User: An aspartate on a strand of the phosphocarrier protein NPr, from Komagataeibacter saccharivorans, sits among three light-chain side chains of an antibody Fv. How does this Fv meet its target?

Target: MVADRMAQDTSHEAQARIVNQRGLHARAAARFVTVAEKFDATVDVIHVDMTVSGHSIMGLMMLGAGRGETICIRTQGPQGPQALSALLRLVRAGFDEDD

Starting Fv: VH: EVQLQESGPSLVKPSQTLSLTCSVTGDSSIFSSWNWIRKFPGNKLEYMGYISFTGFARYNPSLKSRISITRDTSKNQYYLQLNSVTTEDTATYYCARILDESQLDYWGQGTTLTVSS VL: DVLMTQTPLSLPVSLGDQASISCRSSQSFDSPVALSSFEWYLQKPGQSPKLLIYKVSNRYSGVPDRFSGSGSGTDFTLKISRVEAEDLGVYYCFQGYFPPKTFGAGTKLELK

Predicted complex (target, then binder):
Amino acid sequence: MVADRMAQDTSHEAQARIVNQRGLHARAAARFVTVAEKFDATVDVIHVDMTVSGHSIMGLMMLGAGRGETICIRTQGPQGPQALSALLRLVRAGFDEDD
Amino acid sequence: EVQLQESGPSLVKPSQTLSLTCSVTGDSSIFSSWNWIRKFPGNKLEYMGYISFTGFARYNPSLKSRISITRDTSKNQYYLQLNSVTTEDTATYYCARILDESQLDYWGQGTTLTVSS
Amino acid sequence: DVLMTQTPLSLPVSLGDQASISCRSSQSFDSPVALSSFEWYLQKPGQSPKLLIYKVSNRYSGVPDRFSGSGSGTDFTLKISRVEAEDLGVYYCFQGYFPPKTFGAGTKLELK
Repeated sequence: MVADRMAQDTSHEAQARIVNQRGLHARAAARFVTVAEKFDATVDVIHVDMTVSGHSIMGLMMLGAGRGETICIRTQGPQGPQALSALLRLVRAGFDEDD
Repeated sequence: EVQLQESGPSLVKPSQTLSLTCSVTGDSSIFSSWNWIRKFPGNKLEYMGYISFTGFARYNPSLKSRISITRDTSKNQYYLQLNSVTTEDTATYYCARILDESQLDYWGQGTTLTVSS
Repeated sequence: DVLMTQTPLSLPVSLGDQASISCRSSQSFDSPVALSSFEWYLQKPGQSPKLLIYKVSNRYSGVPDRFSGSGSGTDFTLKISRVEAEDLGVYYCFQGYFPPKTFGAGTKLELK
């Protein structure tokens, strides 16, 4: 009982390098949100000293993360680990874009 | 200007399925999500769920086996279905828009549903 | 679910009074994104709920400056410096960050 509630409160985070030519632009941000919304989890995305919601297309674009730069993805909630894994895979795959 | 209007029956019998429609005009955004909220007698609000701009729906776990939210984007209509209703589902039902993140900025007028045998 | 506990549930006032409404959450809003998803709504008699305050302290368009919001962590407050008749109704806090999105139980602001 207590352990289950603590597991839901545990945050998970990892870094990923941006690899696609245009970085976290409108199409990439929309892809990110489309993946993130499938999970019962919060998603924060950090670049430098700015933190935005992984559920906000406008927020993700405002990060200004370009090719070669690193973002940190932080998730929390019942599907936090699964959300993190899926989003890392998406970012590392260049948002499935043809560069 | 964005306008939302709920429609559907005002009276439903226990065990039946409630079906409501949210009709939307004036929304020029492509990233809006369409949310259902209900207000019980006694003024409690419950967030029921949404359908996102991608067509993905997510539901409050308290309703997960009974609720379905769908859409017809060609008509700008968004549908709530709630199965196996009881008198505890008596409420005023609202649809509301979220643009991008969390703000419920436009609401319909609400439609009151009574569940009575 | 994140529980949003509002106090008081009923707040009788005279016009011109200051009013203060508290909302306490069962989950701390430690993320800047969580704080950005904390809001207050007002439902006046016969109307639908309307957004009043977003991001803890920002007044929505058309909301008078007698309304102010504040808070962090688990504790949030809405204040009305001088209550007017148009302010009567039910106030709800709301969080849109932790799934599912949740409302407080409401505070009815009413005349004595």

Model: Every structure and outcome here is a computed prediction, untested by experiment. H: and L: mark the binder's heavy and light chains, unprefixed residues belong to the target, and numbering runs sequentially along each chain, following no antibody scheme.

That aspartate is Asp44, which hydrogen-bonds to L:Ser31 and L:Tyr97 and touches L:Val33. The heavy chain covers the helical side of the site, with CDR-H2 around Glu37 and CDR-H3 beside Ser56, Ile57 and Met58.

User: Would the H:Thr54Ile mutant be expected to bind less well than the starting design?

Model: No, comparable binding is predicted. In CDR-H2, isoleucine keeps threonine's contact with Thr34 but cannot hydrogen-bond to Glu37. H:Ser52 also loses its bond to Glu37, while H:Tyr50 gains one, perhaps compensating. The starting design remains the running best.

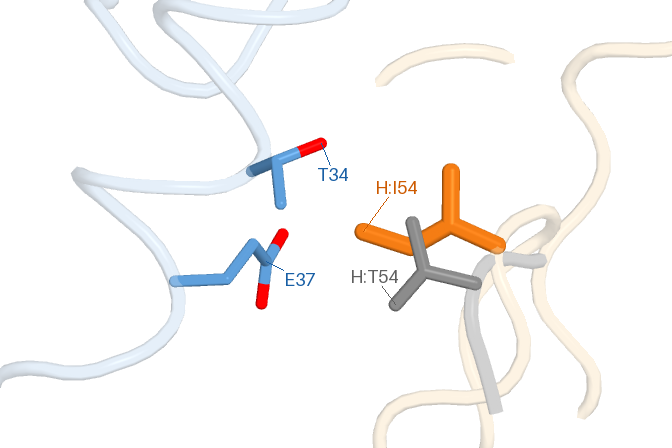
H:Thr54Ile beside Thr34 and Glu37, with the old side chain gray, the new one orange and target residues blue. Dashes in these pictures mark polar contacts in a single prediction; the description keeps to bonds found in a majority of the models.

User: Is the mutant with H:Tyr50Phe and L:Tyr97Trp predicted to bind more strongly?

Model: No, it is predicted to bind far more weakly. H:Tyr50 only grazes Glu37, whereas L:Tyr97, in CDR-L3, rests against Thr42 and Asp44 and hydrogen-bonds to both. The mutant has no reliable docking arrangement, and the two substitutions' effects cannot be separated.

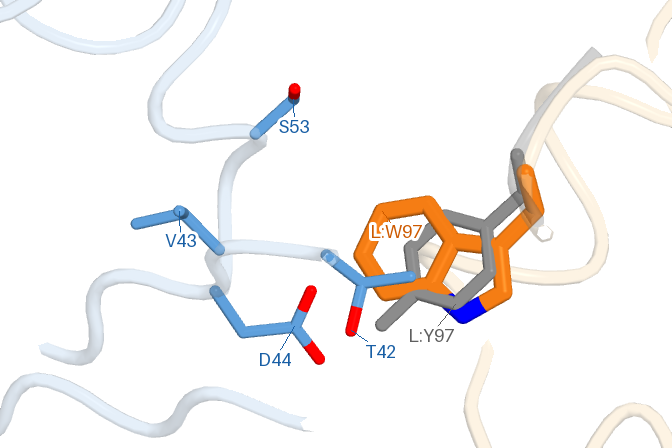
L:Tyr97Trp overlaid on the earlier design's pose, near Thr42 and Asp44.

User: Rate L:Tyr97Phe as positive, negative or null for affinity.

Model: Strongly negative, by prediction, with no trustworthy placement on the target. Phenylalanine keeps the ring and removes only the hydroxyl, suggesting that the hydrogen bonds to Thr42 and Asp44 supply something aromatic packing cannot.

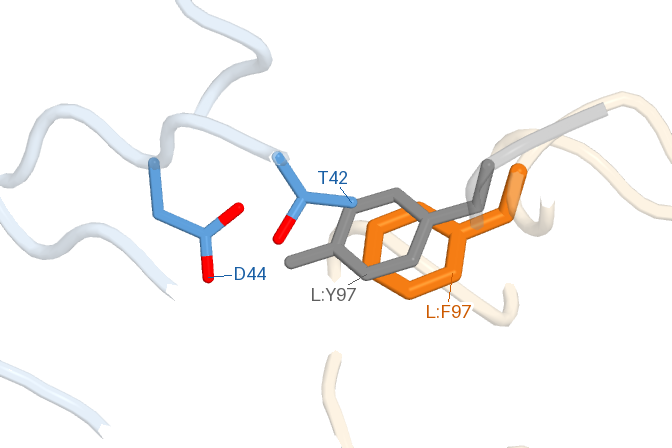
L:Tyr97Phe beside Thr42 and Asp44.

User: Does combining H:Glu101His and L:Val33His lose or gain affinity relative to the running best?

Model: It loses predicted affinity. In CDR-H3, H:His101 trades a hydrogen bond to Ser53 for packing against Ser53, His55 and Ser56. In CDR-L1, L:His33 bonds to Asp44, Ser53 and the Val43 backbone but gives up valine's contacts with Thr51 and Val52, and L:Tyr97 stops packing against Asp44. The added hydrogen bonds may not repay the disturbed fit.

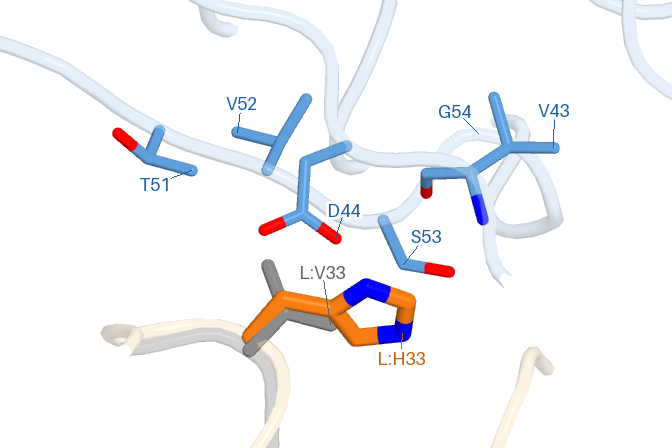
L:Val33His among Val43, Asp44, Thr51, Val52 and Ser53.

User: Is H:Phe53Ile with L:Tyr97Arg likely to harm binding?

Model: Yes, severe harm is expected. Arginine forms a salt bridge with Asp44, but tyrosine's hydrogen bonds disappear, as does the bond from L:Ser31 to Asp44. In CDR-H2, isoleucine only brushes Ile57, where phenylalanine sits against it. A complementary charge apparently cannot rescue this pair.

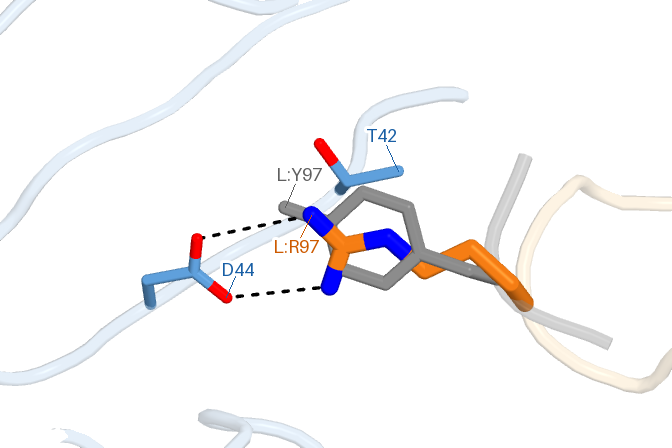
L:Tyr97Arg beside Thr42 and Asp44.

User: Tell me if H:Phe56Trp with L:Tyr97Trp compromises binding.

Model: Yes, predicted binding is badly compromised, and no dependable complex emerges. In the running best, H:Phe56 of CDR-H2 lies against Glu37 and Lys38. Both substitutions add bulk, but losing the L:Tyr97 hydroxyl could suffice, so tolerance for H:Trp56 remains unknown.

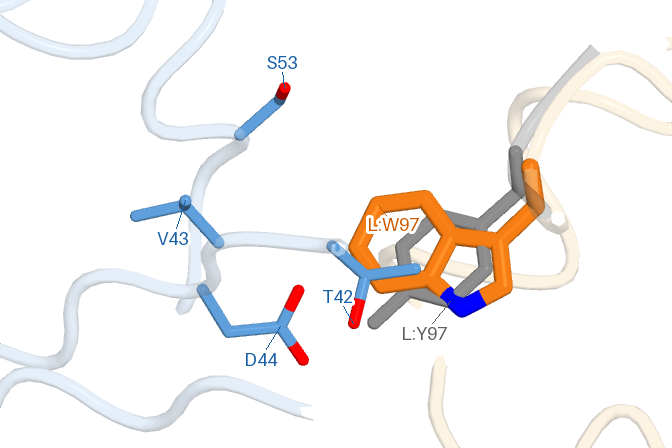
L:Tyr97Trp superimposed on the earlier design's pose, with Thr42, Val43, Asp44 and Ser53.

User: Would L:Tyr97Ala with L:Phe98Leu be expected to give weaker binding?

Model: Yes, much weaker binding is predicted. Alanine removes both the ring and the hydroxyl that meet Thr42 and Asp44, while leucine replaces a neighbor that only skims Thr42 and Gln76. The mutant's placement is too uncertain to assign new contacts.

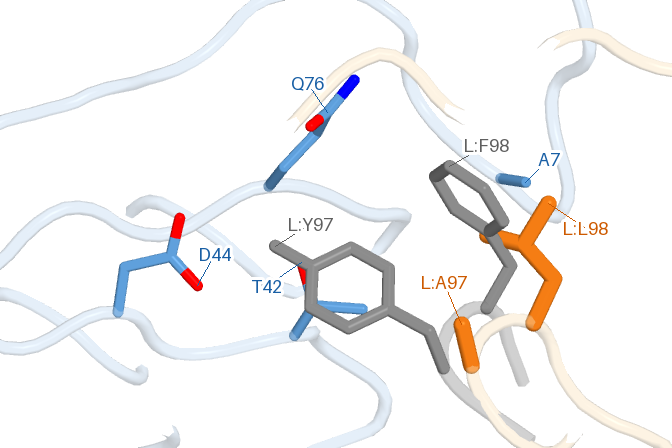
L:Tyr97Ala and L:Phe98Leu near Thr42, Asp44 and Gln76.

User: Is the mutant carrying L:Ser31Leu and L:Tyr97Ser predicted to bind more strongly?

Model: No, it appears far weaker in the prediction, which yields no convincing pose. Both original residues hydrogen-bond to Asp44. Leucine's side chain cannot do so, and serine is probably too short to put its hydroxyl where tyrosine does.

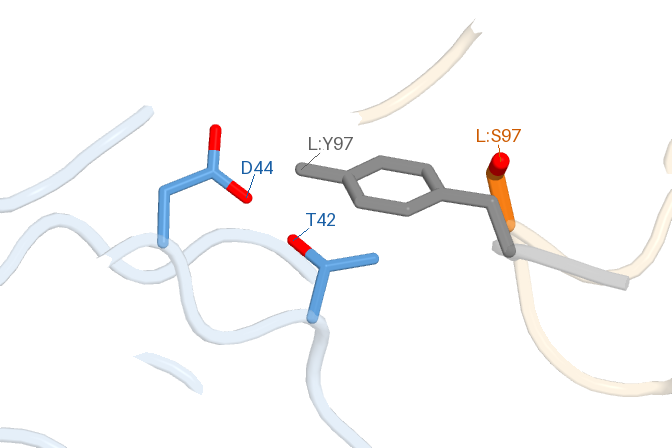
L:Tyr97Ser overlaid on the earlier design's pose, beside Thr42 and Asp44.

User: Rate H:Thr54Leu with L:Val33Tyr as positive, negative or null for affinity.

Model: A large negative effect is expected. Leucine cannot keep threonine's bond to Glu37, and tyrosine may crowd the space valine occupies against Asp44, Thr51, Val52 and Ser53. Without a reliable structure for the mutant, that explanation is tentative.

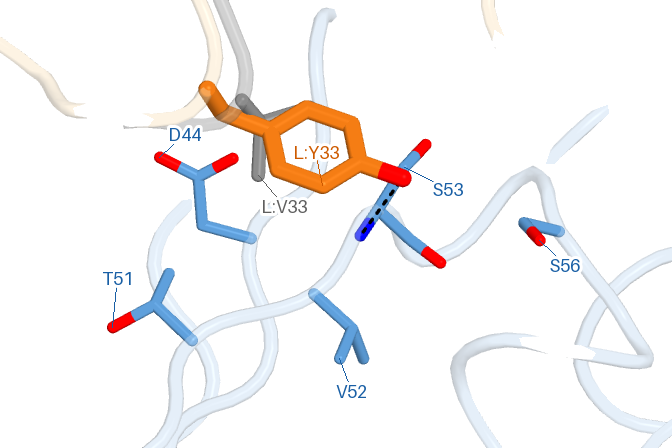
L:Val33Tyr among Asp44, Thr51, Val52 and Ser53.

User: Does the H:Thr54Ser mutant lose or gain affinity?

Model: It gains predicted affinity and becomes the running best. Serine keeps the hydrogen bond to Glu37 and sheds the contact with Thr34, while neighboring H:Phe53 now reaches the target's Val33. Removing the branch that threonine and isoleucine share may let the loop settle against the helix.

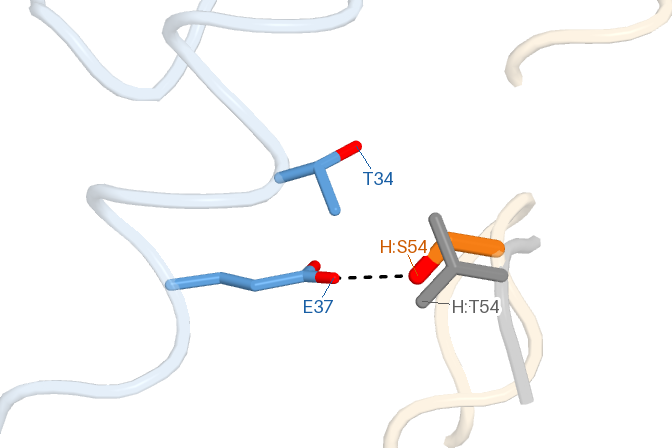
H:Thr54Ser beside Thr34 and Glu37.

User: Is L:Phe29Leu with L:Phe98Tyr likely to be harmful?

Model: No, the pair is predicted to be beneficial, and both substitutions carry forward. Neither residue at L:29, in CDR-L1, makes lasting contact with the target. L:Tyr98 lightly touches Thr42 and Gln76, where phenylalanine only skims Thr42. These contacts do not explain the gain.

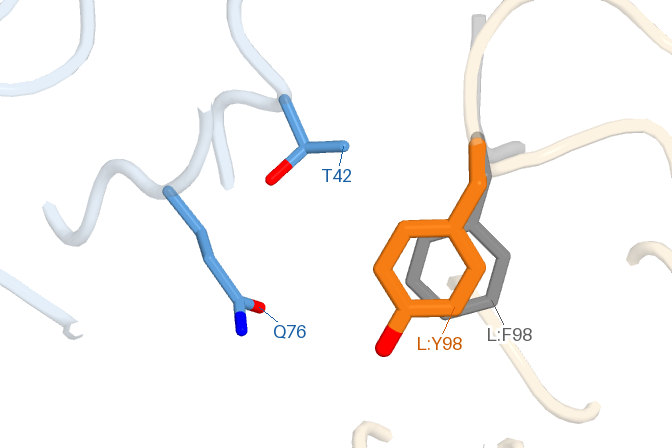
L:Phe98Tyr near Thr42 and Gln76.

User: Tell me if H:Asp100Pro with H:Glu101Met compromises binding.

Model: Yes, modelled binding falls sharply. H:Asp100 hydrogen-bonds to Ser56 and the backbone of Ile57 and Met58, at the start of a helix, where exposed amides typically suit a carboxylate. Proline bonds to Ser56 through its own backbone and touches Met58, but loses those helix bonds. Methionine meets Met58 instead of glutamate's partners, His55 and Ser56. Uncapping the helix is a plausible cause, though either substitution may contribute.

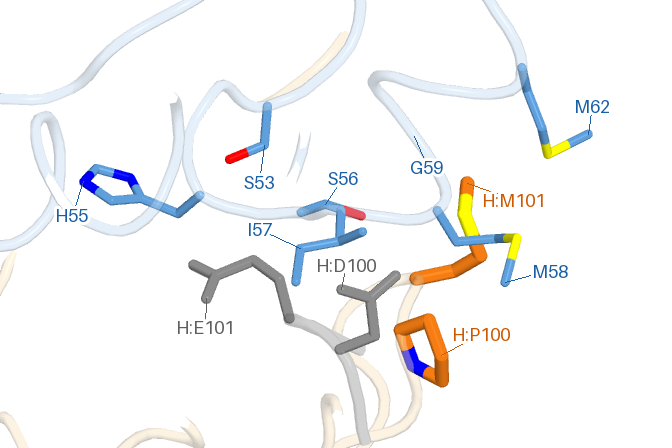
H:Asp100Pro and H:Glu101Met beside His55, Ser56, Ile57 and Met58.

User: Would H:Ser52Tyr with L:Val33Thr be expected to bind less well than the running best?

Model: Yes, far weaker binding is predicted. In CDR-H2, tyrosine replaces serine's hydrogen bond to Glu37 with packing against Glu37 and the target's Val33. H:Ser54 loses its bond to Glu37, H:Phe53 leaves Val33, and H:Arg58 releases the Lys38 backbone. L:Thr33 keeps most of valine's contacts and bonds to Asp44, H:Tyr50 bonds to Glu37, and H:Arg58 forms a salt bridge with Asp40, but these apparently cannot offset the losses.

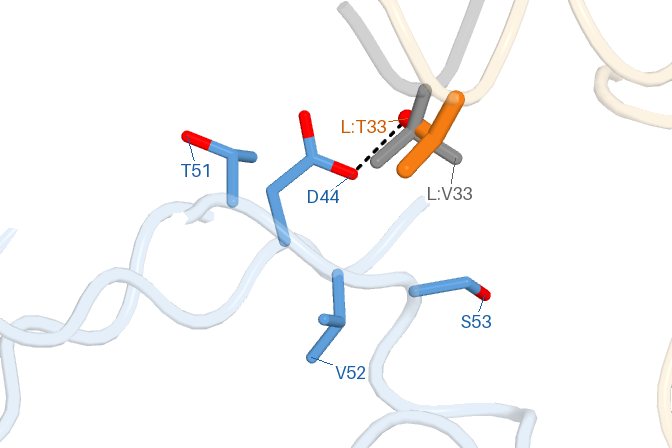
L:Val33Thr among Asp44, Thr51, Val52 and Ser53.

User: Is the mutant with H:Glu101Asn and L:Ser37Leu predicted to bind more strongly?

Model: Yes, stronger binding is predicted, making this the running best. Asparagine keeps glutamate's contacts with His55 and Ser56 and adds a hydrogen bond to Ser53, so a shorter, neutral amide may suit this polar patch. Position L:37, in CDR-L1, has no stable target contact before or after, although an indirect contribution remains possible.

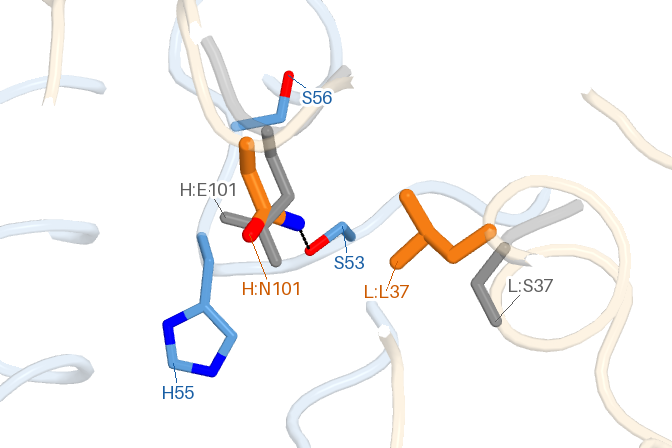
H:Glu101Asn and L:Ser37Leu, shown with Ser53, His55 and Ser56.

User: Rate H:Ser54Thr with L:Val33Ala as positive, negative or null for affinity.

Model: Negative, according to the prediction. Threonine still bonds to Glu37, but H:Phe53 loses the target's Val33, undoing the contact gained earlier. Alanine retains only Ser53 among valine's partners, and L:Tyr97 loses its bond to Thr42. Both substitutions may loosen the fit.

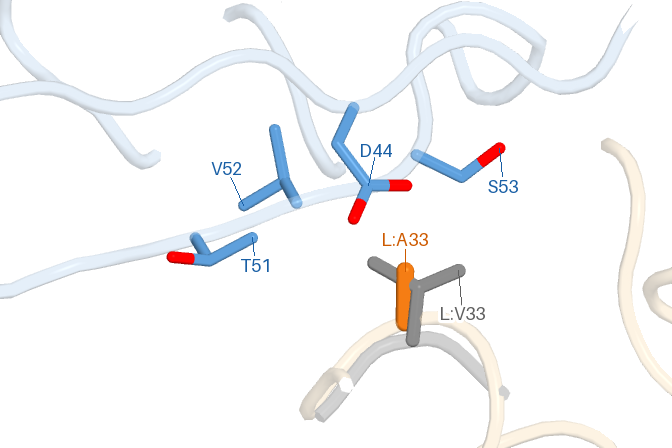
L:Val33Ala near Asp44, Thr51, Val52 and Ser53.

User: Does H:Ser52Tyr alone lose or gain affinity relative to the running best?

Model: It loses a great deal of predicted affinity. Tyrosine keeps a hydrogen bond to Glu37 and H:Tyr50 adds one, yet H:Ser54 loses its own, and H:Phe53 parts from both Val33 and Ile57 on the target. The large ring probably displaces its neighbors.

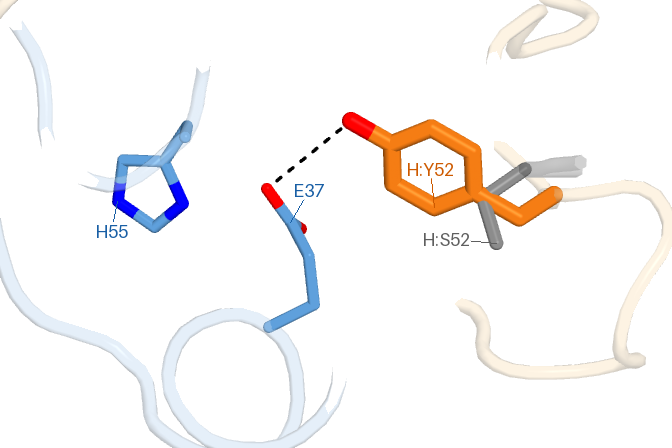
H:Ser52Tyr near Glu37 and His55.

User: Is H:Ser52Asp with L:Tyr97Asn likely to harm binding?

Model: Yes, it is predicted to be very harmful, with no credible bound arrangement. Aspartate would put a negative charge beside Glu37, serine's hydrogen-bond partner, and asparagine probably lacks tyrosine's reach toward Thr42 and Asp44. Either could be responsible.

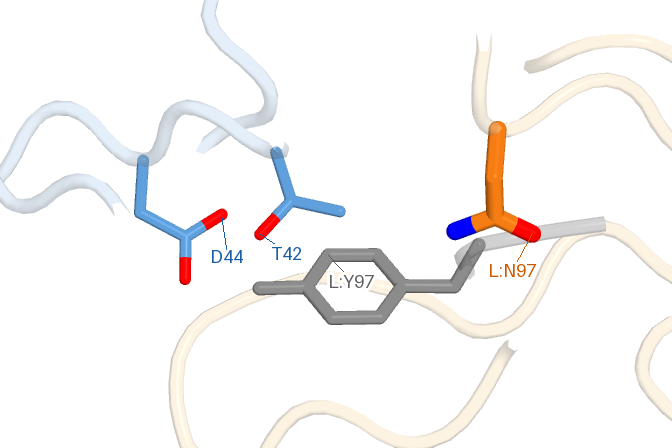
L:Tyr97Asn beside Thr42 and Asp44.

User: Which design is best overall, and what does this target want from a binder?

Model: The best carries H:Thr54Ser, H:Glu101Asn, L:Phe29Leu, L:Ser37Leu and L:Phe98Tyr. It is predicted to bind far better than the start, with a confidently modelled interface.

Final Fv: VH: EVQLQESGPSLVKPSQTLSLTCSVTGDSSIFSSWNWIRKFPGNKLEYMGYISFSGFARYNPSLKSRISITRDTSKNQYYLQLNSVTTEDTATYYCARILDNSQLDYWGQGTTLTVSS VL: DVLMTQTPLSLPVSLGDQASISCRSSQSLDSPVALSLFEWYLQKPGQSPKLLIYKVSNRYSGVPDRFSGSGSGTDFTLKISRVEAEDLGVYYCFQGYYPPKTFGAGTKLELK

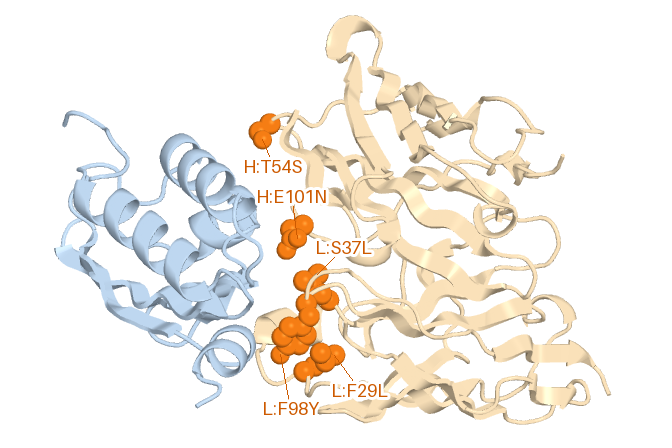
The whole final complex, with the target pale blue, the binder pale orange and side chains that differ from the start as orange spheres.

On the strands, the predictions favor tyrosine at L:97, hydrogen-bonding to Thr42 and Asp44. Every mutant replacing it is predicted to fare far worse, even the one removing only its hydroxyl. Around it, L:Ser31 also bonds to Asp44, compact L:Val33 fits against Thr51, Val52 and Ser53, and L:Tyr98 rests on Thr42.

On the helices, they favor small hydroxyl side chains at H:52 and H:54 for Glu37, which seem to leave H:Phe53 room to meet the target's Val33 and Ile57. H:Phe31 and H:Phe56 add aromatic packing, and H:Arg58 bonds to the backbone from Glu37 to Phe39, though none of these three is varied alone. In CDR-H3, the preferred design keeps H:Asp100 at the helix start and places neutral H:Asn101 by Ser53, with evidence from paired substitutions only.

The predictions argue against losing the L:Tyr97 hydroxyl or adding a bulky ring at H:52 and, less certainly, against resizing L:Val33 or replacing H:Asp100. A new hydrogen bond or salt bridge appears to be a poor trade when it disrupts the contacts around it.